# Mutating a nanobody against a bacterial Hsp90 ATPase activator homologue

The target is a bacterial Activator of Hsp90 ATPase homologue 1/2-like C-terminal domain-containing protein.

Target sequence: MEKLNIHIKVKAPVKAAWEFYTNPESIQVWNQASSDWCCPFAENDLRVGGKFNHRMESKDGKFGFDFNGEYTTIIKYKSIAYNLSDGREVIVDFIPNKSDTETAIFVNFDPEKVNPIEFQKEGWQAILNSFKFHLEKSHK

Starting nanobody, numbered sequentially along the chain: QVQLVESGGGLVQPRGSLRLSCAASGFTVDSFIMSWYRQAPGKEREMVSTISPGDGTTNYSDSVKGRFTISRDNAKNTVYLHMNSLKPEDTAVYYCNAYKFEYDPWGQGTQVTVSS

Predicted structure:
Amino acid sequence: MEKLNIHIKVKAPVKAAWEFYTNPESIQVWNQASSDWCCPFAENDLRVGGKFNHRMESKDGKFGFDFNGEYTTIIKYKSIAYNLSDGREVIVDFIPNKSDTETAIFVNFDPEKVNPIEFQKEGWQAILNSFKFHLEKSHK
Amino acid sequence: QVQLVESGGGLVQPRGSLRLSCAASGFTVDSFIMSWYRQAPGKEREMVSTISPGDGTTNYSDSVKGRFTISRDNAKNTVYLHMNSLKPEDTAVYYCNAYKFEYDPWGQGTQVTVSS
């Protein structure tokens, strides 16, 4: 159906936002939906046809899952598109302000059909909020 | 290992009451969105009720509002669905679900049958 849209604004140049979003070491810092989760390792082959895998786990180690996909579009510093393993498409756009001191990041994604739309937006937004928090902490 | 085990289903007369339990292991129920869904034969699975992590905000589908109550017992790591004023239309397999960003484990379900 229609894609869901979420966004944030980060106080960082677009190049810094892009690099923090895509670097496996950085992904391991920010990729969590709440403070009781972590991403103990990430692989990211950032090219069209390349794959990513983010291992997402509870910090107590009791459970986890893999979040993975395959890239379909990469326009460096501007846009990333990928398909999740179930075929849902995600598009991430990076839009700097005029002075390149702030970057708006828009995520448009295909919803899955079972969970309410609000839950899905909330989960994806929590990841973006974590990204913003860690990027702005590290970019000072 | 993460497990969700539903129990408490059965055969009940119209206007009767039933309490379903969802015992969770491998995670804490107050850290996930916990939900009850149901699926009648030949129909799609539909949301019945949800309880949010932390503050415990609840939501209900229009078809069950005022009749069903979701609750959470953190000490027992269990979520309940208290069903009152049951109708034949409530007949379904009831599933427990936990949701947190792309991770949504499910229980096996418990059958509720409301006889006419």
């Amino acid at each position: 159906m229609e894609k869901l849209n979420i966004h944030i604004k980060v106080k960082a140049p677009v190049k810094a936002a892009w690099e923090f979003y895509t670097n496996p070491e950085s992904i391991q810092v920010w990729n969590q939906a709440s403070s009781d989760w972590c991403c103990p390792f990430a692989e990211n082959d950032l090219r069209v046809g390349g794959k990513f895998n983010h291992r997402m786990e509870s910090k107590d180690g009791k459970f986890g899952f893999d979040f993975n996909g395959e890239y379909t579009t990469i326009i460096k510093y501007k846009s990333i598109a990928y398909n999740l393993s179930d075929g849902r498409e995600v598009i991430v756009d990076f839009i700097p302000n005029k002075s390149d001191t702030e970057t708006a990041i828009f995520v448009n994604f295909d919803p899955e059909k079972v969970n309410p739309i609000e839950f899905q937006k909330e989960g994806w937004q929590a990841i973006l909020n974590s990204f913003k928090f860690h990027l702005e902490k590290s970019h000072k | 290992q993460v497990q969700l085990v539903e129990s408490g289903g059965g055969l009940v007369q119209p206007r009767g009451s039933l309490r379903l339990s969802c015992a969770a292991s491998g995670f804490t129920v107050d850290s996930f969105i916990m939900s009850w869904y149901r699926q009648a034969p030949g129909k799609e699975r539909e949301m019945v009720s949800t309880i949010s992590p932390g503050d415990g905000t609840t939501n209900y589908s229009d078809s069950v509002k005022g009749r069903f109550t979701i609750s959470r017992d953190n000490a027992k790591n269990t979520v309940y669905l208290h069903m009152n004023s049951l109708k034949p239309e409530d007949t379904a397999v009831y599933y427990c679900n936990a949701y947190k960003f792309e991770y949504d484990p499910w229980g096996q379900g418990t059958q509720v049958t409301v006889s006419s």

All structures and outcomes here are computed predictions, with no measured affinities behind them.

## Step 1: Ser35Arg

Does Ser35Arg make this nanobody a better binder?

Result: No, it is predicted to be a far worse one. Ser35, in CDR1, only grazes the target's Phe119. With arginine there, no reliable binding pose emerges, perhaps because the long, charged side chain has too little room. The starting sequence remains the working design.

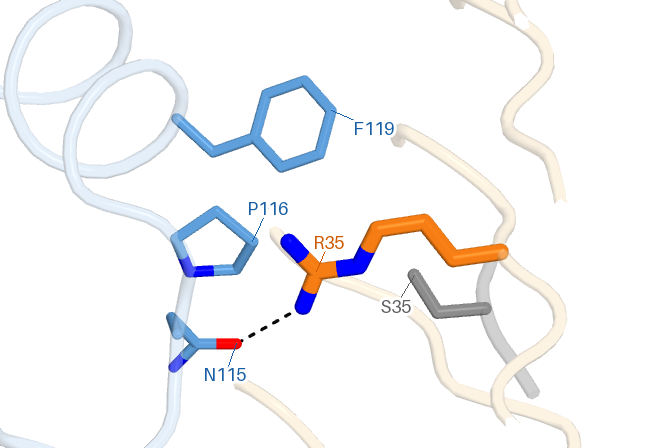
Ser35Arg near the target's Asn115, Pro116 and Phe119, with the old side chain gray, the new one orange and target residues blue. Here and below, any dashes link polar atoms that lie close in one sampled model; the text counts only contacts that most of the models share.

## Step 2: Ile33Leu

What does Ile33Leu do to the strength of the complex?

Result: It weakens it greatly in the prediction. Ile33 in CDR1 rests against the target's Phe119, while the leucine variant cannot be placed with confidence. The two side chains are equally large and both hydrophobic, so the contacts don't explain such a drop. Isoleucine stays.

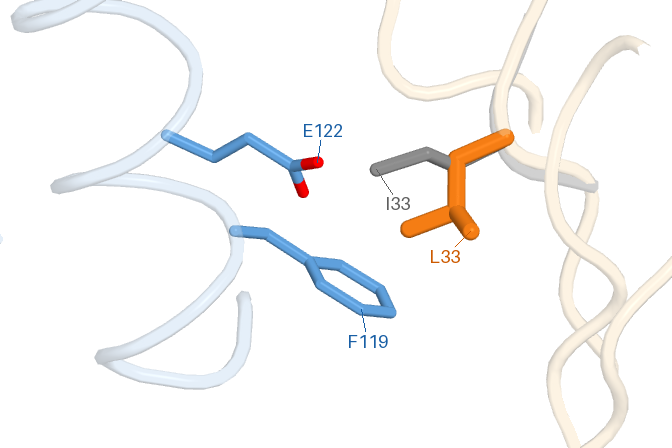
Ile33Leu overlaid on the earlier pose, beside the target's Phe119 and Glu122.

## Step 3: Thr50Asn

Does Thr50Asn improve binding to the target?

Result: No, it is predicted to be roughly neutral. Threonine at this CDR2 position lies against the target's Phe119, and so does asparagine. Either modestly sized polar side chain appears to serve, and the working design keeps Thr50.

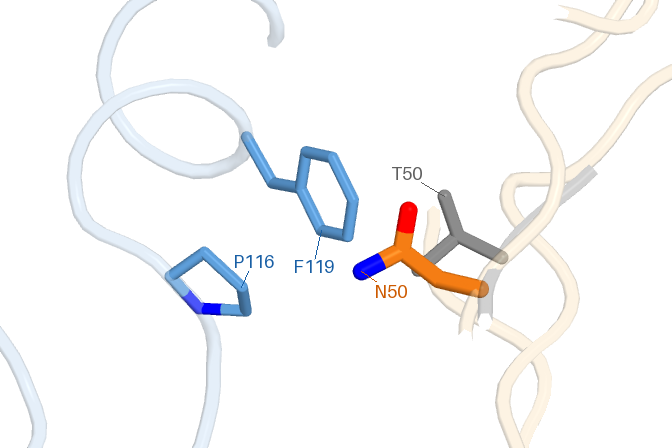
Thr50Asn with the target's Pro116 and Phe119.

## Step 4: Ile33Ala

Good or bad for binding: Ile33Ala?

Result: Very bad, by prediction. Alanine trims the side chain that meets the target's Phe119 down to a methyl group, and no convincing pose remains. Losing hydrophobic surface against the ring is a plausible cost, although leucine's result shows that size is not the whole story. The mutation is dropped.

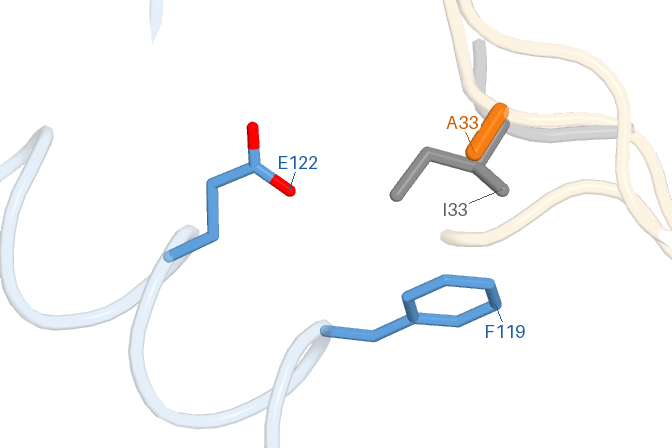
Ile33Ala overlaid on the earlier pose, near the target's Phe119 and Glu122.

## Step 5: Gly26Ile

Does Gly26Ile make for a better binder?

Result: Yes, it is predicted to. Gly26 in CDR1 has no side chain and only brushes the target's Lys62 and Phe63. Isoleucine packs against Phe63, probably giving this loop's aromatic ring a better hydrophobic partner. Elsewhere, the binder's Val2 loses touch with Phe63, and its Lys100 reaches the target's Ala33. Ile26 joins the working design.

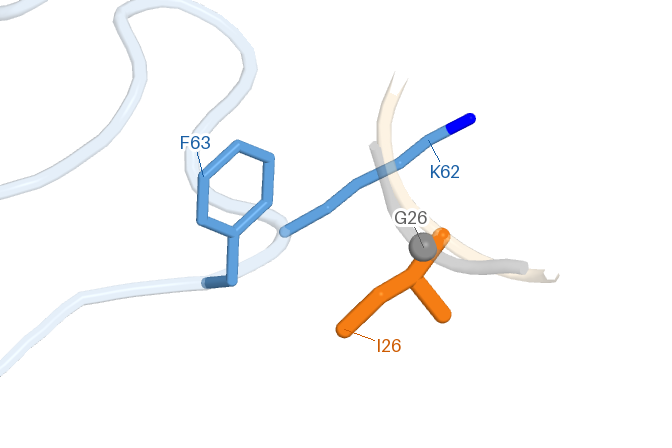
Gly26Ile beside the target's Lys62 and Phe63.

## Step 6: Phe32Leu

What does Phe32Leu do to the strength of the complex?

Result: It is predicted to weaken it severely. Phe32 in CDR1 touches two target aromatics, Trp37 and Phe63. Leucine is hydrophobic too, but yields no dependable pose, suggesting that the shape of the flat phenyl ring matters. Phe32 stays.

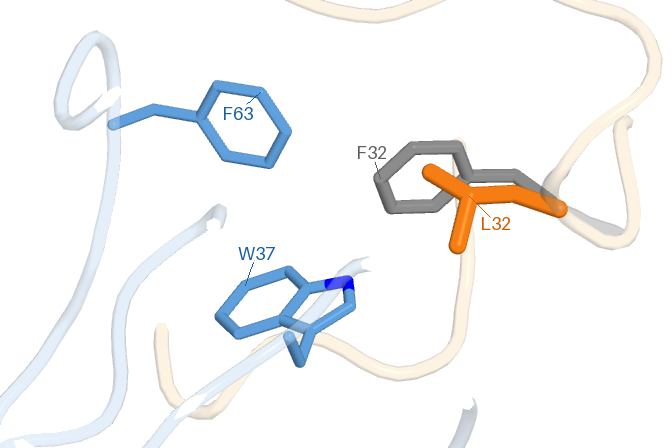
Phe32Leu overlaid on the earlier pose, with the target's Trp37 and Phe63.

## Step 7: Glu102Tyr

Does Glu102Tyr improve binding to the target?

Result: No, it makes predicted binding much worse. Glu102 in CDR3 lies along the target's Phe65 and Phe67 and forms a salt bridge with its Arg88. Tyrosine might seem suited to those rings, but it is bulkier and cannot supply the negative charge. The variant finds no clear pose and is set aside.

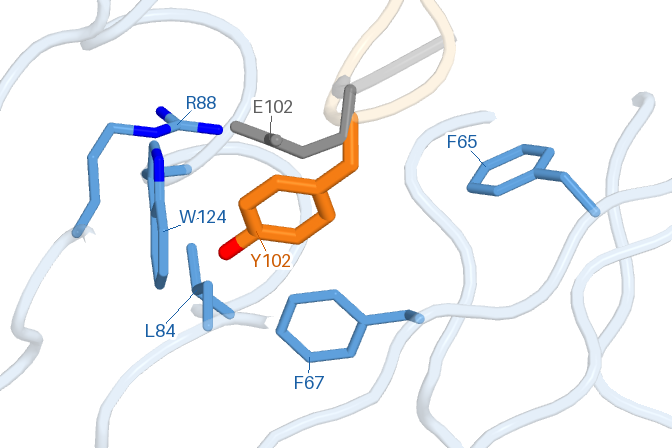
Glu102Tyr among the target's Phe65, Phe67, Leu84, Arg88 and Trp124.

## Step 8: Phe32Trp

Good or bad for binding: Phe32Trp?

Result: Predicted to be very bad. Tryptophan keeps the contact with the target's Trp37 and adds a hydrogen bond to Asp36, but gives up Phe63. The binder's Gln3 now touches Phe63, and its Lys100 packs against the target's Ser34, yet these gains don't compensate. Phenylalanine, which stays, seems the right size to span both target rings.

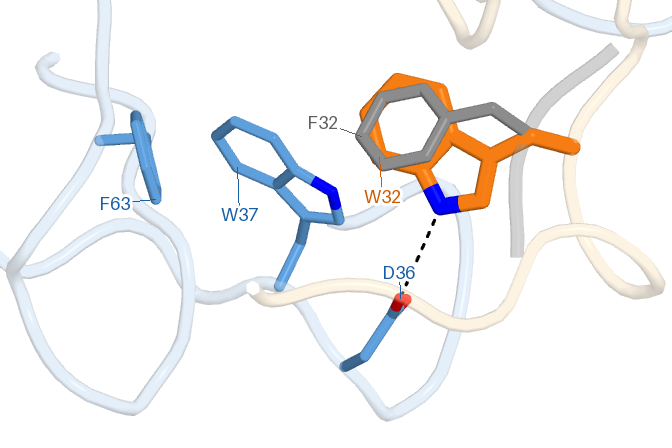
Phe32Trp with the target's Asp36, Trp37 and Phe63.

## Step 9: Asp104Ser

Does Asp104Ser make this nanobody a better binder?

Result: Yes, according to the prediction. Asp104 in CDR3 hydrogen-bonds to the target's Asn115, but also sits close to the target's Glu112, another negative charge. Serine keeps the hydrogen bond without the charge, so relief from repulsion is the likely benefit. Ser104 is carried forward alongside Ile26.

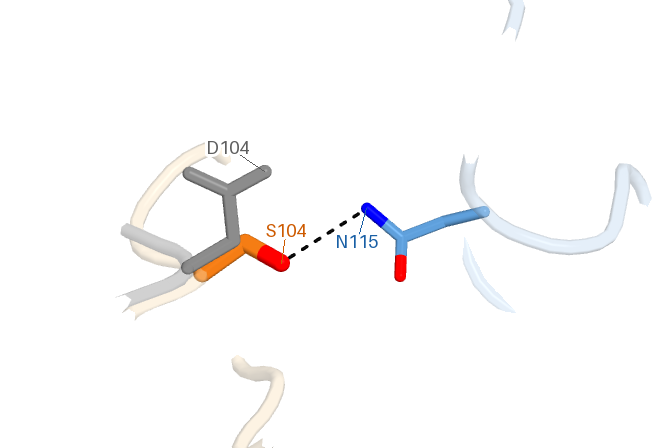
Asp104Ser next to the target's Asn115.

## Step 10: Lys100Pro

What does Lys100Pro do to the strength of the complex?

Result: It weakens the modelled complex sharply. Lys100 in CDR3 packs against the target's Ala33 and Trp37, hydrogen-bonds to Ser34 and forms a salt bridge with Asp36. Proline can make neither polar interaction and also constrains the backbone. Either could explain why no trustworthy pose appears. Lysine is retained.

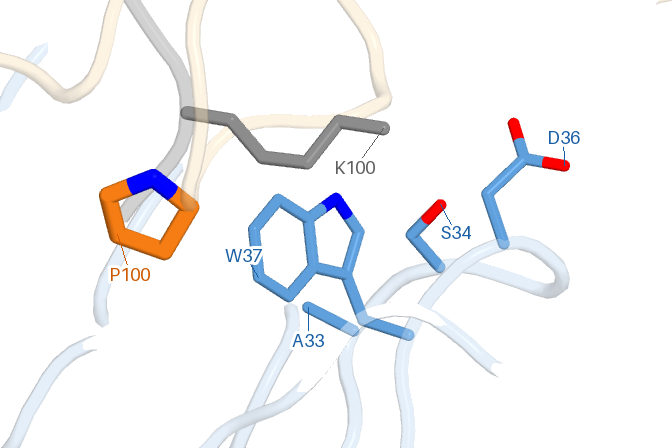
Lys100Pro beside the target's Ala33, Ser34, Asp36 and Trp37.

## Step 11: Ile33Leu

Does Ile33Leu improve binding now that the binder carries Ile26 and Ser104?

Result: No, the prediction is roughly neutral. Leucine keeps isoleucine's contact with the target's Phe119 and adds Pro116. The binder's Tyr37 packs against the target's Val114 and hydrogen-bonds to its backbone, while the binder's Thr50 and Lys100 lose their contacts with Phe119 and Ala33, respectively.

The same mutation fared far worse in step 2, so its effect seems to depend on the surrounding design, though the contacts don't show why. Ile33 stays.

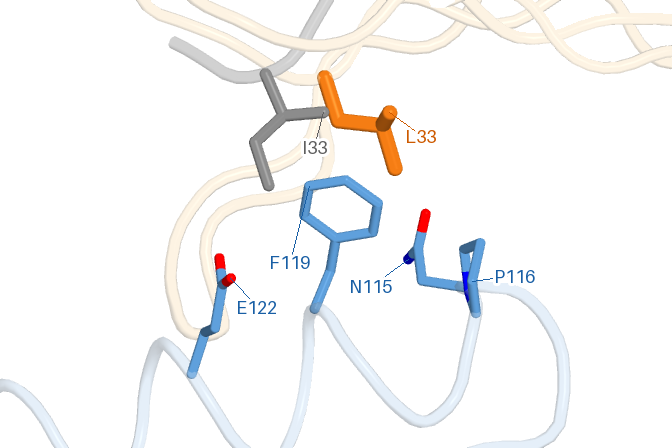
Ile33Leu with the target's Asn115, Pro116, Phe119 and Glu122.

## Step 12: Tyr103His

Good or bad for binding: Tyr103His?

Result: Bad, as modelled. Tyr103 in CDR3 contacts the target's Trp37, Phe63 and Phe65, and the smaller histidine reaches only the two phenylalanines. In the same loop, Lys100 loses its salt bridge to the target's Asp36, and Glu102 its contact with Phe65. The binder's Met47 does gain the target's Pro116 and Phe119, but tyrosine apparently seats CDR3 better and is kept.

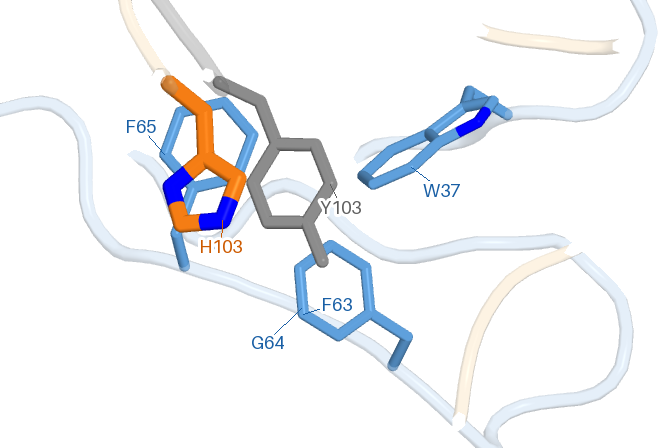
Tyr103His among the target's Trp37, Phe63, Gly64 and Phe65.

## Step 13: Glu102Gln

Does Glu102Gln make for a better binder?

Result: No, a far worse one is predicted. In the working design, Glu102 touches the target's Phe65 and Phe67, pairs with Arg88 and hydrogen-bonds to Trp124. Glutamine has almost the same shape but no charge, and the pose becomes uncertain. This points to the charge itself as important, so glutamate stays.

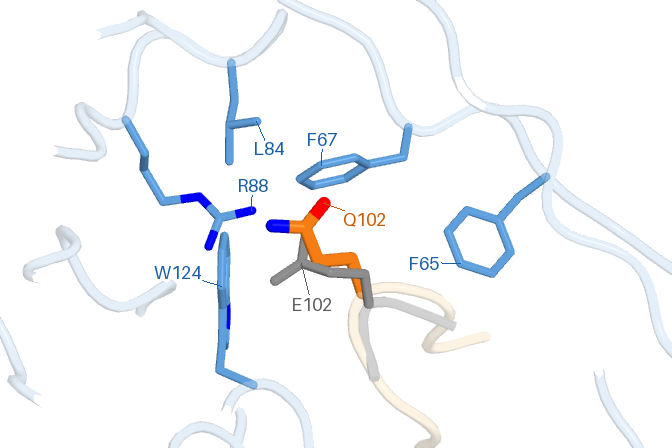
Glu102Gln with the target's Phe65, Phe67, Leu84, Arg88 and Trp124.

## Step 14: Ser52Arg

What does Ser52Arg do to the strength of the complex?

Result: It strengthens the predicted complex. Ser52 in CDR2 makes no consistent contact with the target, whereas arginine reaches Glu122 on a target helix and forms a salt bridge. The binder's framework residue Met47 also settles against the target's Pro116 and Phe119. The new charge pair is the likeliest source of the gain, and Arg52 enters the working design.

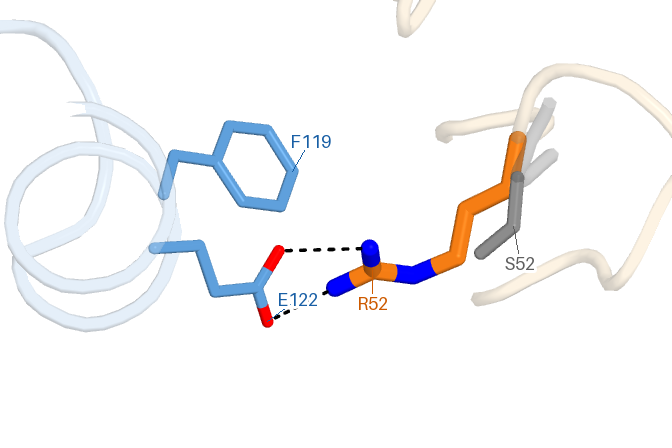
Ser52Arg near the target's Phe119 and Glu122.

## Step 15: Thr28Pro

Does Thr28Pro improve binding to the target?

Result: No, predicted binding is about the same. Thr28 in CDR1 has no lasting target contact. Proline touches the target's Phe63, and the binder's Tyr103 picks up the neighboring Gly64. Several binder side chains already surround Phe63, so another may have little to add. Thr28 remains.

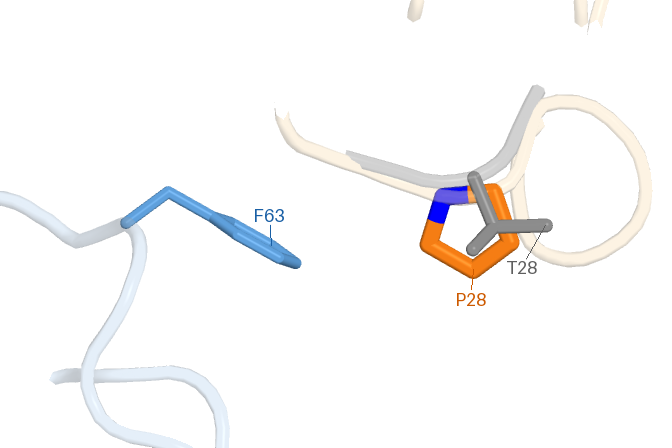
Thr28Pro beside the target's Phe63.

## Step 16: Glu102Phe

Good or bad for binding: Glu102Phe?

Result: Very bad, in the prediction. Phenylalanine packs against the target's Phe67 and Trp124, but loses the Phe65 contact, the Arg88 salt bridge and the hydrogen bond to Trp124. As with tyrosine and glutamine, the missing negative charge is the likely problem, however aromatic the surroundings. Glu102 is kept.

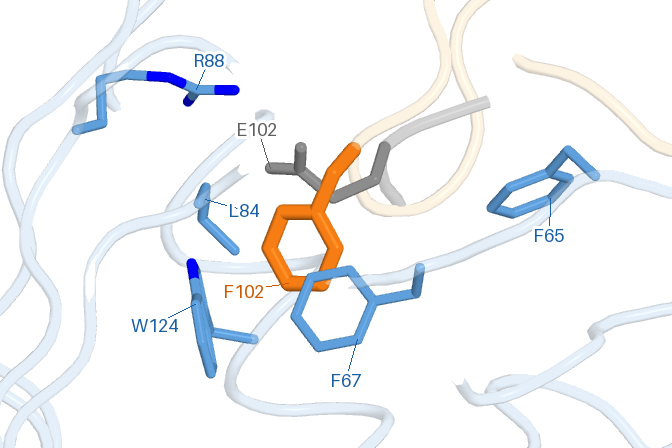
Glu102Phe among the target's Phe65, Phe67, Leu84, Arg88 and Trp124.

## Step 17: Ile33Val

Does Ile33Val make this nanobody a better binder?

Result: No, it is predicted to be no different. Valine is one carbon smaller but still meets the target's Phe119. The binder's Arg52 gains contact with that ring as Met47 loses it, and the binder's Tyr37 hydrogen-bonds to the backbone of the target's Val114. A medium-sized hydrophobic side chain seems sufficient in this design, which retains Ile33.

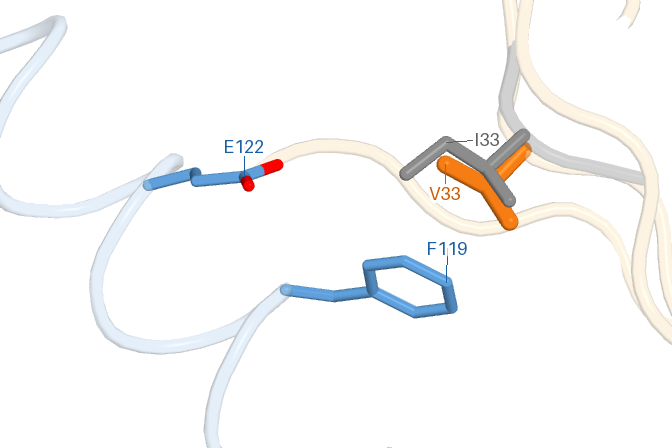
Ile33Val with the target's Phe119 and Glu122.

## Step 18: Ser104Thr

What does Ser104Thr do to the strength of the complex?

Result: Nothing notable is predicted. Serine hydrogen-bonds to the target's Asn115, while threonine makes only glancing contact. That bond therefore seems dispensable, which supports the idea that removing aspartate's charge is what helped in step 9. Ser104 stays.

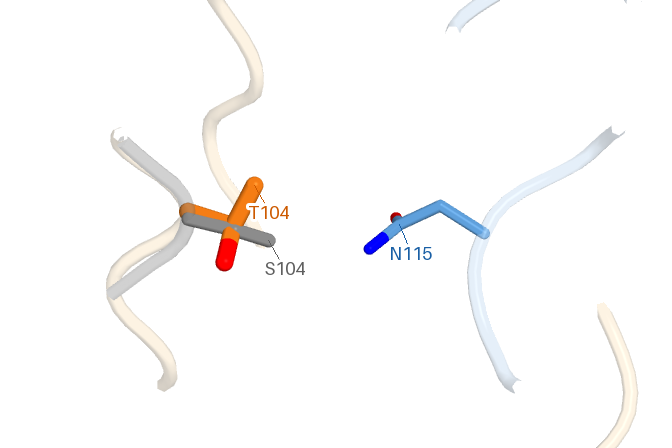
Ser104Thr next to the target's Asn115.

## The final design

The best design combines Gly26Ile, Ser52Arg and Asp104Ser. It is predicted to bind far better than the starting nanobody, and its interface is modelled with confidence.

Final sequence: QVQLVESGGGLVQPRGSLRLSCAASIFTVDSFIMSWYRQAPGKEREMVSTIRPGDGTTNYSDSVKGRFTISRDNAKNTVYLHMNSLKPEDTAVYYCNAYKFEYSPWGQGTQVTVSS

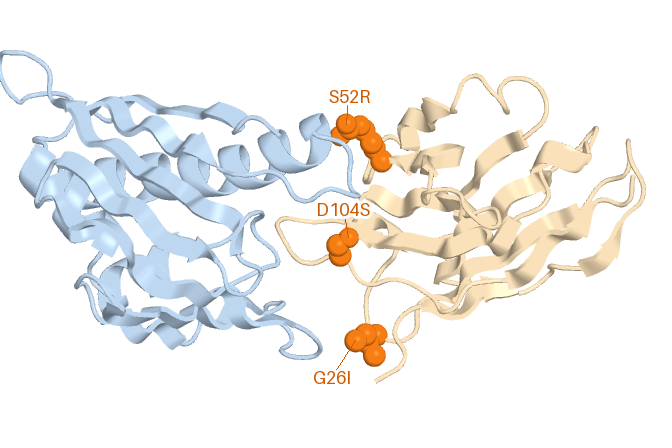
The whole final complex, with the target pale blue, the binder pale orange and the side chains that differ from the start as orange spheres.

## What this target wants from a binder

The predictions favor a CDR3 that matches both the target's rings and its charges. The binder's Lys100 pairs with the target's Asp36, and Glu102 with Arg88, while Tyr103 spans the target's Trp37, Phe63 and Phe65. Position 104 does well with a small, uncharged side chain. The binder's Phe101 nestles among the target's Met56, Phe65, Phe67, Gly123, Trp124 and Ile127, and Tyr99 lies against Asn115, Phe119 and Gln120. Both look central, though neither was mutated.

Around the target's Phe63, the predictions favor hydrophobic cover from isoleucine at binder position 26 and phenylalanine at 32. Against the target's Phe119, they favor a medium-sized hydrophobic residue at binder position 33, with isoleucine the safest choice, and accept threonine or asparagine at 50. Arginine at 52 supplies a partner for the target's Glu122.

In the binder, the predictions argue against an uncharged residue at 102, aspartate at 104, proline at 100, histidine at 103, arginine at 35, alanine at 33, and leucine or tryptophan at 32.